Target, a ParE-like toxin domain-containing protein from Poribacteria bacterium: MNNSQFEHIRNQKFITLLRKLPTHIQRRAAKQFQILQDHPLYPSLHFKKVSGLWSLRITDDYRALGYEENGTIIWFWIGKHDEYERRI

Starting nanobody, numbered sequentially along the chain: EVQLVESGGGLVQPGGSLRLSCAASDYLVRIDDAGWYRQAPGKGREFVAAIFGGGSTLYADSVKGRFTISRDNSKNTVYLQMNSLRAEDTAVYYCAATFESDPDTLYWGQGTQVTVSS

This is the structural model for those sequences.
């Protein structure tokens, strides 16, 4: 277990959106969040702050968005890249 | 070949401070995202802190409030100011960074030892 974990919360809105996506995207999202816990600089994550929101790459076509609150990132949205671009 | 070179490690008493530096060996190869990881004996490498190209920072919970990551783009250098050091901070500290010209590859330094001991 890595002791340098930082807190990420996936809220109910995120979970609801995630469950509507194809199962292979759901599995990839779980993997990307596992990598994020231990290795925030891992290049395939494309983890960075854009327009005031934290952005995470799930696949070429899917992204997740979160906002920061007191050192915690609350992930509230996951969806396709074209809708992501309208939100940032 | 461009290398990341860490410096600033050493032996310090509990409660003490150290400042680590990480520079690219070729200052024309610009650091984009960067951070620090550490590895204590017998443990896996763990995330410490990151600073992103846009200036945002992120810290592991175990170091929040004690460590500060910063950068000086004129020197192509990233710093980790470590205050209120504890025995559990003892580890080899590794710089990791992407470069603007090669953003899909994470480069690693060779490590600098930090030892916190009375």

No experiment stands behind these structures or binding outcomes; all are computed predictions.

## Mutant 1

The binder gets glutamate in place of Asp33 (CDR1), which forms a salt bridge with target Lys48, and valine in place of Thr105 (CDR3), which grazes target Pro43. This mutant should bind less tightly than the incumbent, the starting design, which stays.

Glu33 only brushes target Leu41, Phe47 and Lys48, and Val105 makes no lasting contact. The pose shifts, and binder Leu58 leaves target Phe47. The longer acid may fit poorly, though the edits are not separated.

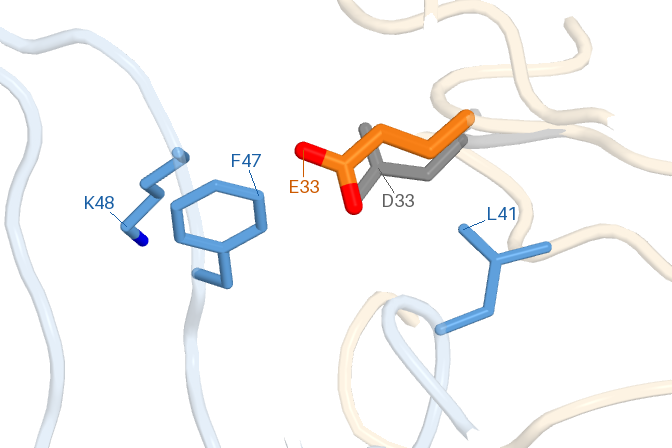
Glutamate in place of Asp33 near target Leu41, Phe47 and Lys48, with the old side chain gray, the new one orange and target residues blue. Throughout, dashed lines are the polar contacts of just the one model drawn; the description keeps to bonds found in a majority of the models.

## Mutant 2

The edits are histidine in place of Asp33, the partner of target Lys48, and glycine in place of Ser56 (CDR2), which rests against target Lys49 and Trp54. Predicted annotation: affinity-enhancing. Both edits carry forward.

His33 and Gly56 touch the target only lightly, while binder Asp104 gains a hydrogen bond to target His46. The salt bridge appears dispensable, and removing a side chain may let CDR2 settle more comfortably.

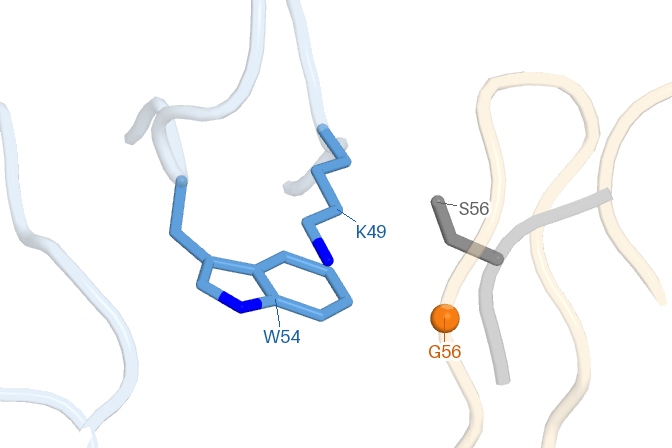
Glycine in place of Ser56, beside target Lys49 and Trp54.

## Mutant 3

When you put methionine in place of binder Leu58, a CDR2 residue lying against target Phe6 and Pro40, predicted affinity rises. This becomes the incumbent.

In a shifted pose, Met58 keeps target Pro40 and reaches His8 and Gln37. Binder Phe52 trades target Leu41 for Phe6 and Pro40, and binder His33 hydrogen-bonds to the backbone of target Phe47. A longer, flexible hydrophobic chain probably permits this reseating.

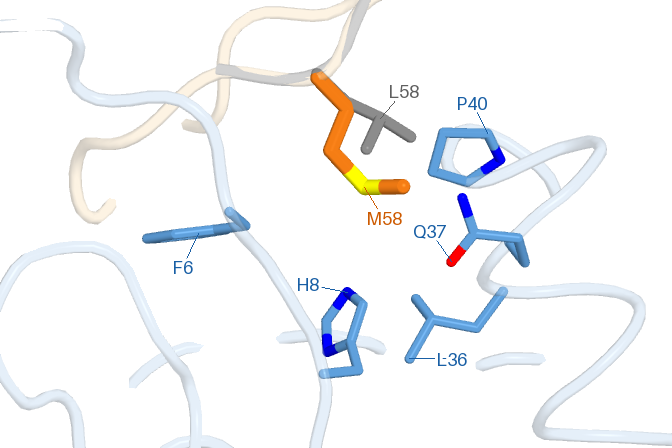
Methionine in place of Leu58 near target Phe6, His8, Gln37 and Pro40, with the old binder laid onto the new pose.

## Mutant 4

The binder takes threonine in place of Ala50 (CDR2), histidine in place of Gly56 and asparagine in place of Leu106 (CDR3). Ala50 contacts target Leu41, Gly56 skims Ser4 and Phe6, and Leu106 leans on Pro43. The mutant should bind far less tightly, so the incumbent stands.

No reliable pose emerges, leaving no contacts to interpret. Crowding in CDR2 or a polar amide beside the target's proline could be responsible.

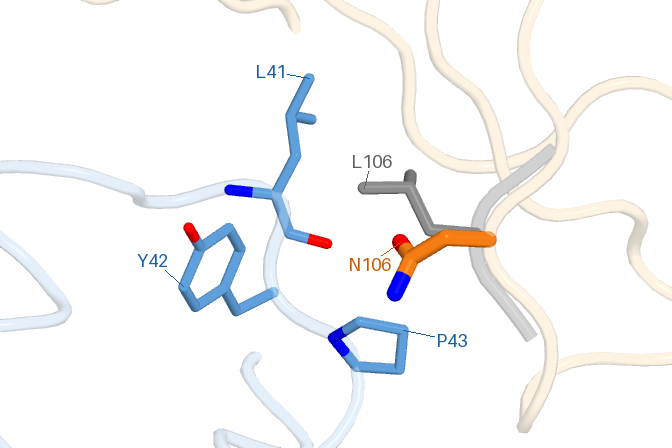
Asparagine in place of Leu106 near target Leu41, Tyr42 and Pro43, with the mutant laid onto the earlier design's pose.

## Mutant 5

CDR1 gets tyrosine in place of Asp32, which has no stable contact, and phenylalanine in place of Ala34, which grazes target Leu41. CDR3 gets glutamate in place of Pro103, which brushes target Pro43. Predicted annotation: affinity-enhancing. All three edits are kept.

Tyr32 lies along target Lys48 and hydrogen-bonds to the Lys49 backbone. Glu103 hydrogen-bonds to target His46 and forms a salt bridge with Lys48, while Phe34 remains marginal. An aromatic ring suits lysine's hydrocarbon stem and an acid suits its tip, but no edit can take sole credit.

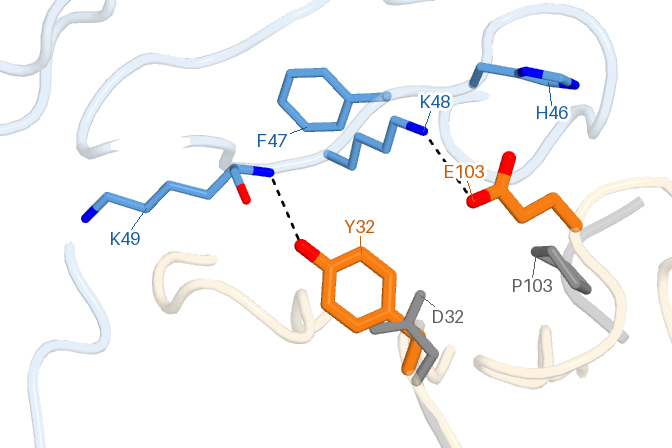
Glutamate in place of Pro103 and tyrosine in place of Asp32, near target His46, Phe47, Lys48 and Lys49.

## Mutant 6

CDR3 receives aspartate in place of Ser101, which has no steady partner, and serine in place of Thr105, at the edge of target Pro43. With these edits, predicted affinity holds about level, and neither is adopted.

Asp101 finds no partner and Ser105 stays peripheral, which probably explains the indifference. Binder Phe47, in the framework, picks up target Asp38 without evident benefit.

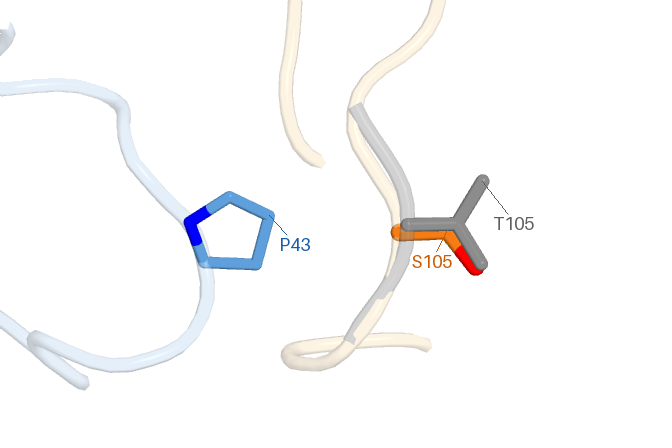
Serine in place of Thr105, near target Pro43.

## Mutant 7

The edits are isoleucine in place of Leu28 (CDR1), leucine in place of Phe99 (CDR3) and aspartate in place of Ser101. None of these binder residues holds a contact with the target. The mutant should bind more tightly than the incumbent, and replaces it.

The new residues make no lasting contact either. Binder Phe47 gains target Asp38, but it also did so in mutant 6, so the contacts do not explain the gain. An effect on loop shape is possible.

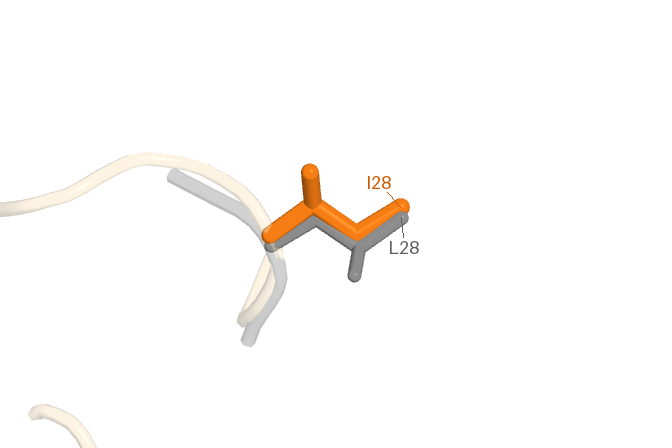
Isoleucine in place of Leu28, with no target residue close enough to draw.

## Mutant 8

The single edit is methionine in place of binder Thr105, which just reaches target Pro43. Predicted annotation: roughly affinity-neutral. Threonine stays.

Met105 also only skims the proline. This position probably lies too near the rim for a longer side chain to help.

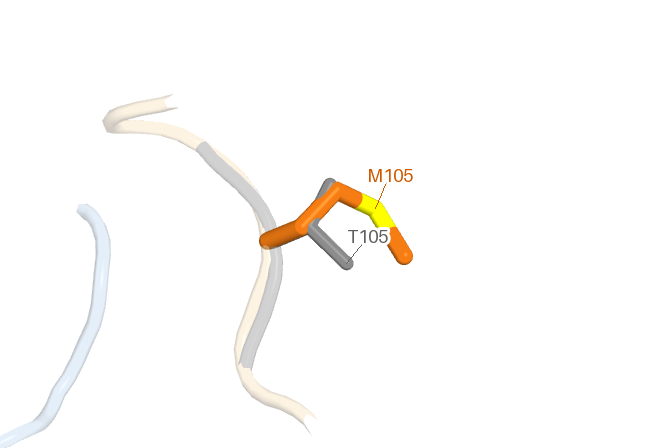
Methionine in place of Thr105, with no target residue close enough to draw.

## Mutant 9

The binder gets aspartate in place of Ala50, tyrosine in place of Gly56 and isoleucine in place of Leu106. Ala50 grazes target Pro40 and Leu41, Gly56 skims Asn3, Ser4 and Phe6, and Leu106 sits against Leu41 and Pro43. With these edits in, predicted affinity falls steeply, and the incumbent remains.

The complex has no dependable pose. A charge beside nonpolar target residues and a ring replacing glycine are both plausible, unproven causes.

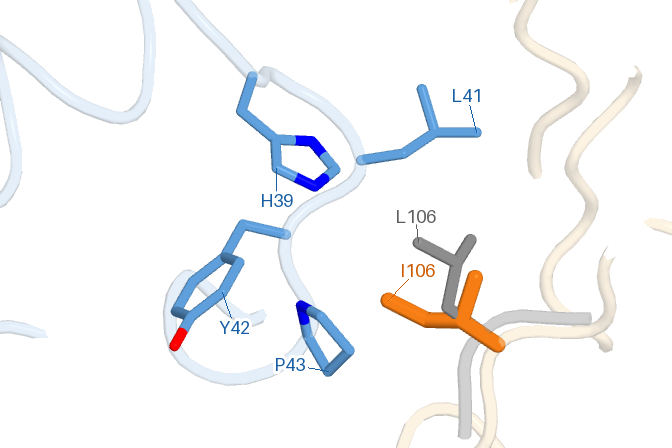
Isoleucine in place of Leu106 near target His39, Leu41 and Pro43, with the mutant laid onto the earlier design's pose.

## Mutant 10

This binder has threonine in place of Gly54 (CDR2), tyrosine in place of Gly56 and asparagine in place of Asp104. Gly54 brushes target Lys49 and Trp54, Gly56 borders the target's N-terminal loop, and Asp104 hydrogen-bonds to target His46. It should bind far less tightly than the incumbent and is dropped.

Asn104 keeps the hydrogen bond. Thr54 presses on target Lys49 and Trp54, and Tyr56 reaches Gly71 and Ile73, but binder Thr57 loses its bonds to the backbone of target Ser4. The added bulk seems to pull CDR2 from that segment.

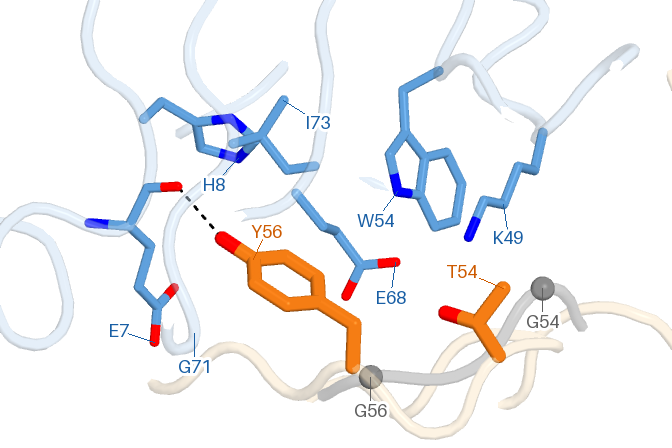
Tyrosine in place of Gly56 and threonine in place of Gly54, near target Lys49, Trp54, Gly71 and Ile73.

## Mutant 11

The edits are histidine in place of Gly56, glutamate in place of Thr57 and threonine in place of Glu103. Binder Gly56 skims target Phe6, Thr57 pairs backbone to backbone with Ser4 and Phe6, and Glu103 engages His46 and Lys48. Predicted annotation: strongly affinity-reducing. Nothing carries forward.

His56 leans on target Phe6, but Glu57 loses the backbone pairing and Thr103 only grazes target Pro43. Binder Lys64 also loses its salt bridge to target Glu7. Disruption along the target's N-terminal segment is a likely cause.

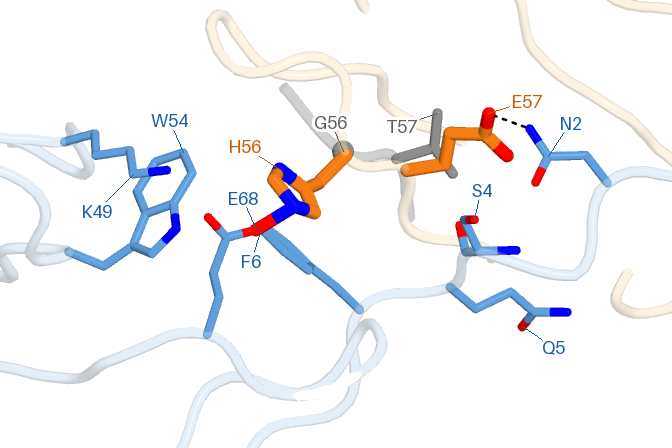
Histidine in place of Gly56 and glutamate in place of Thr57, near target Ser4, Gln5 and Phe6.

## Mutant 12

The binder takes glycine in place of Tyr32, isoleucine in place of Gly55 and threonine in place of Gly56. Tyr32 holds target Lys48 and Lys49, while both glycines lightly touch target Phe6. When these edits go in, predicted affinity falls sharply, so the incumbent is retained.

Gly32 makes no stable contact, Ile55 grazes target Met1, and Thr56 meets Phe6 and Trp54. The pose shifts, taking binder Phe52 off target Phe6 and Pro40. Both the missing ring and the stiffer, bulkier CDR2 may contribute.

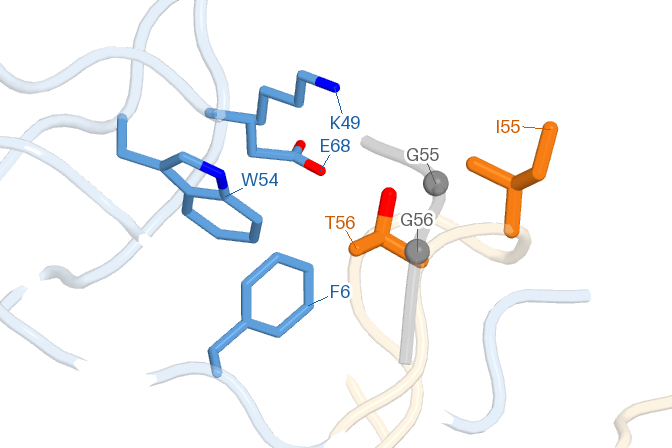
Threonine in place of Gly56 and isoleucine in place of Gly55 near target Phe6 and Trp54, with the old binder laid onto the new pose.

## Mutant 13

Proline in place of binder Glu103 restores the starting residue at a position that contacts target His46 and forms a salt bridge with Lys48. The mutant should bind about as well as the incumbent, which keeps glutamate.

Pro103 merely brushes target Pro43. The salt bridge seems to add little, perhaps because water competes for it. This points toward the CDR1 edits as the source of mutant 5's gain.

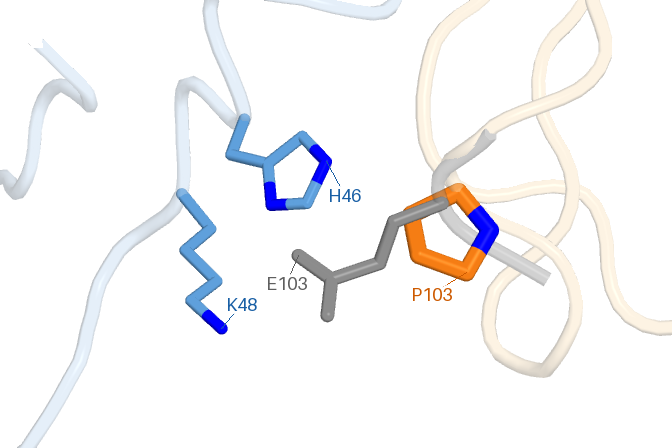
Proline in place of Glu103, near target His46 and Lys48.

## Mutant 14

Serine in place of binder Gly56 restores another starting residue, beside target Asn3, Ser4 and Phe6. Predicted annotation: strongly affinity-reducing. Glycine stays.

Ser56 contacts target Phe6 and hydrogen-bonds to Glu68, yet binder Thr57 loses its backbone pairing with target Ser4, and binder Met58 leaves target His8. Even a small side chain is costly here, suggesting that the loop needs glycine's compactness or backbone freedom. That could also account for the other mutants replacing Gly56.

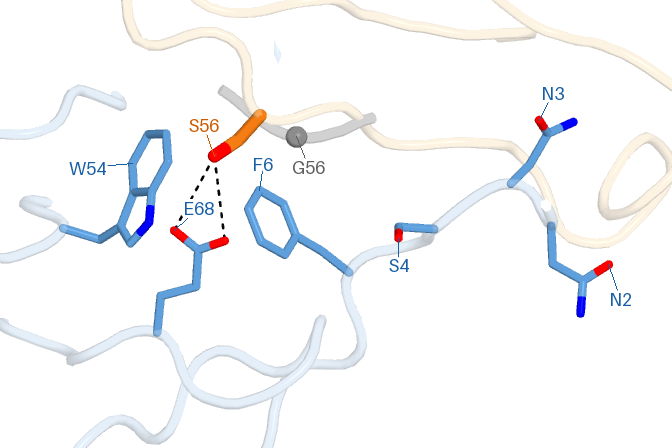
Serine in place of Gly56, near target Ser4, Phe6, Trp54 and Glu68.

## Mutant 15

When you put asparagine in place of binder Gly54, which lightly touches target Lys49 and Trp54, predicted affinity drops steeply. The incumbent is unchanged.

Asn54 rests on target Lys49 and binder Phe52 gains target Trp54, while binder Thr57 again loses its backbone pairing with target Ser4. As with threonine, a side chain here appears to draw CDR2 toward the tryptophan at the expense of more useful contacts.

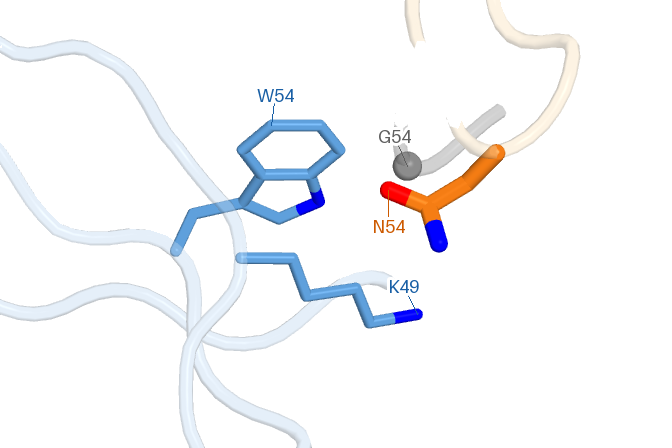
Asparagine in place of Gly54, beside target Lys49 and Trp54.

## Mutant 16

The edits are asparagine in place of Tyr32, aspartate in place of Gly56 and isoleucine in place of Leu106. Binder Tyr32 holds target Lys48 and Lys49, Gly56 skims the target's N-terminal loop, and Leu106 covers target Leu41 and Pro43. The mutant should bind far less tightly than the incumbent and is discarded.

Ile106 preserves leucine's contacts, but Asn32 has no steady partner. Asp56 forms a salt bridge with target Lys49 and meets Trp54, though it lies near the like-charged Glu68. The pose shifts, and binder Phe52 leaves target Phe6. Losing the glycine may suffice to explain this, with the missing tyrosine possibly adding to it.

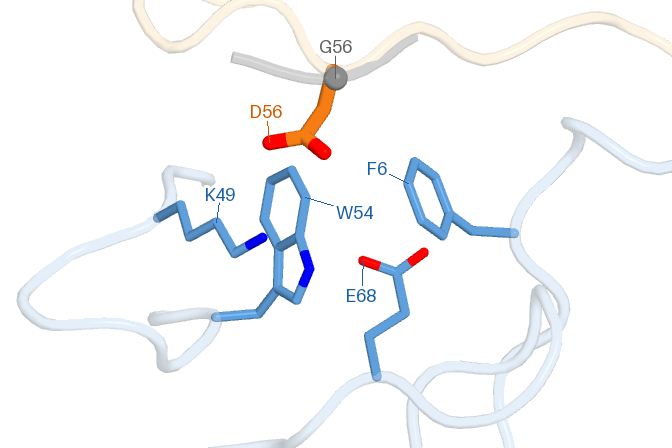
Aspartate in place of Gly56 near target Lys49, Trp54 and Glu68, with the old binder laid onto the new pose.

## Overall result

The best design is mutant 7, which has a confidently modelled interface and is predicted to bind far more tightly than the start. It carries Ile28, Tyr32, His33, Phe34, Gly56, Met58, Leu99, Asp101 and Glu103.

Final sequence: EVQLVESGGGLVQPGGSLRLSCAASDYIVRIYHFGWYRQAPGKGREFVAAIFGGGGTMYADSVKGRFTISRDNSKNTVYLQMNSLRAEDTAVYYCAATLEDDEDTLYWGQGTQVTVSS

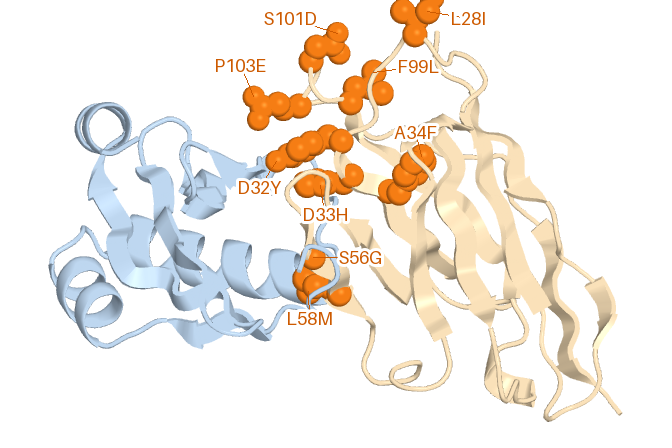
The whole final complex, with the target pale blue, the binder pale orange and side chains that differ from the start as orange spheres.

## What this target wants

The predictions favor aromatic and hydrophobic cover for the target's surface around Pro40 and Leu41. Binder His33 and Leu106 contact Leu41, while binder Phe47, Phe52 and Met58 gather around Pro40, with methionine preferred over leucine at 58. Binder Tyr37 hydrogen-bonds to target His39. Tyr32 suits the target's Lys48 and Lys49 strand, though it is never tested alone.

The clearest predicted preference is for glycine at binder positions 54 and 56, apparently letting Thr57 pair with the backbone of target Ser4 and Phe6. Binder positions 103 and 105 tolerate the alternatives tested alone, and a salt bridge to target Lys48 seems optional.

The predictions argue against side chains at 54 or 56, even ones that add hydrogen bonds or salt bridges, and against moving CDR2 toward target Trp54 at the cost of the N-terminal segment. Replacing binder Ala50 or Thr57 is unproven, since those edits always accompany the loss of Gly56.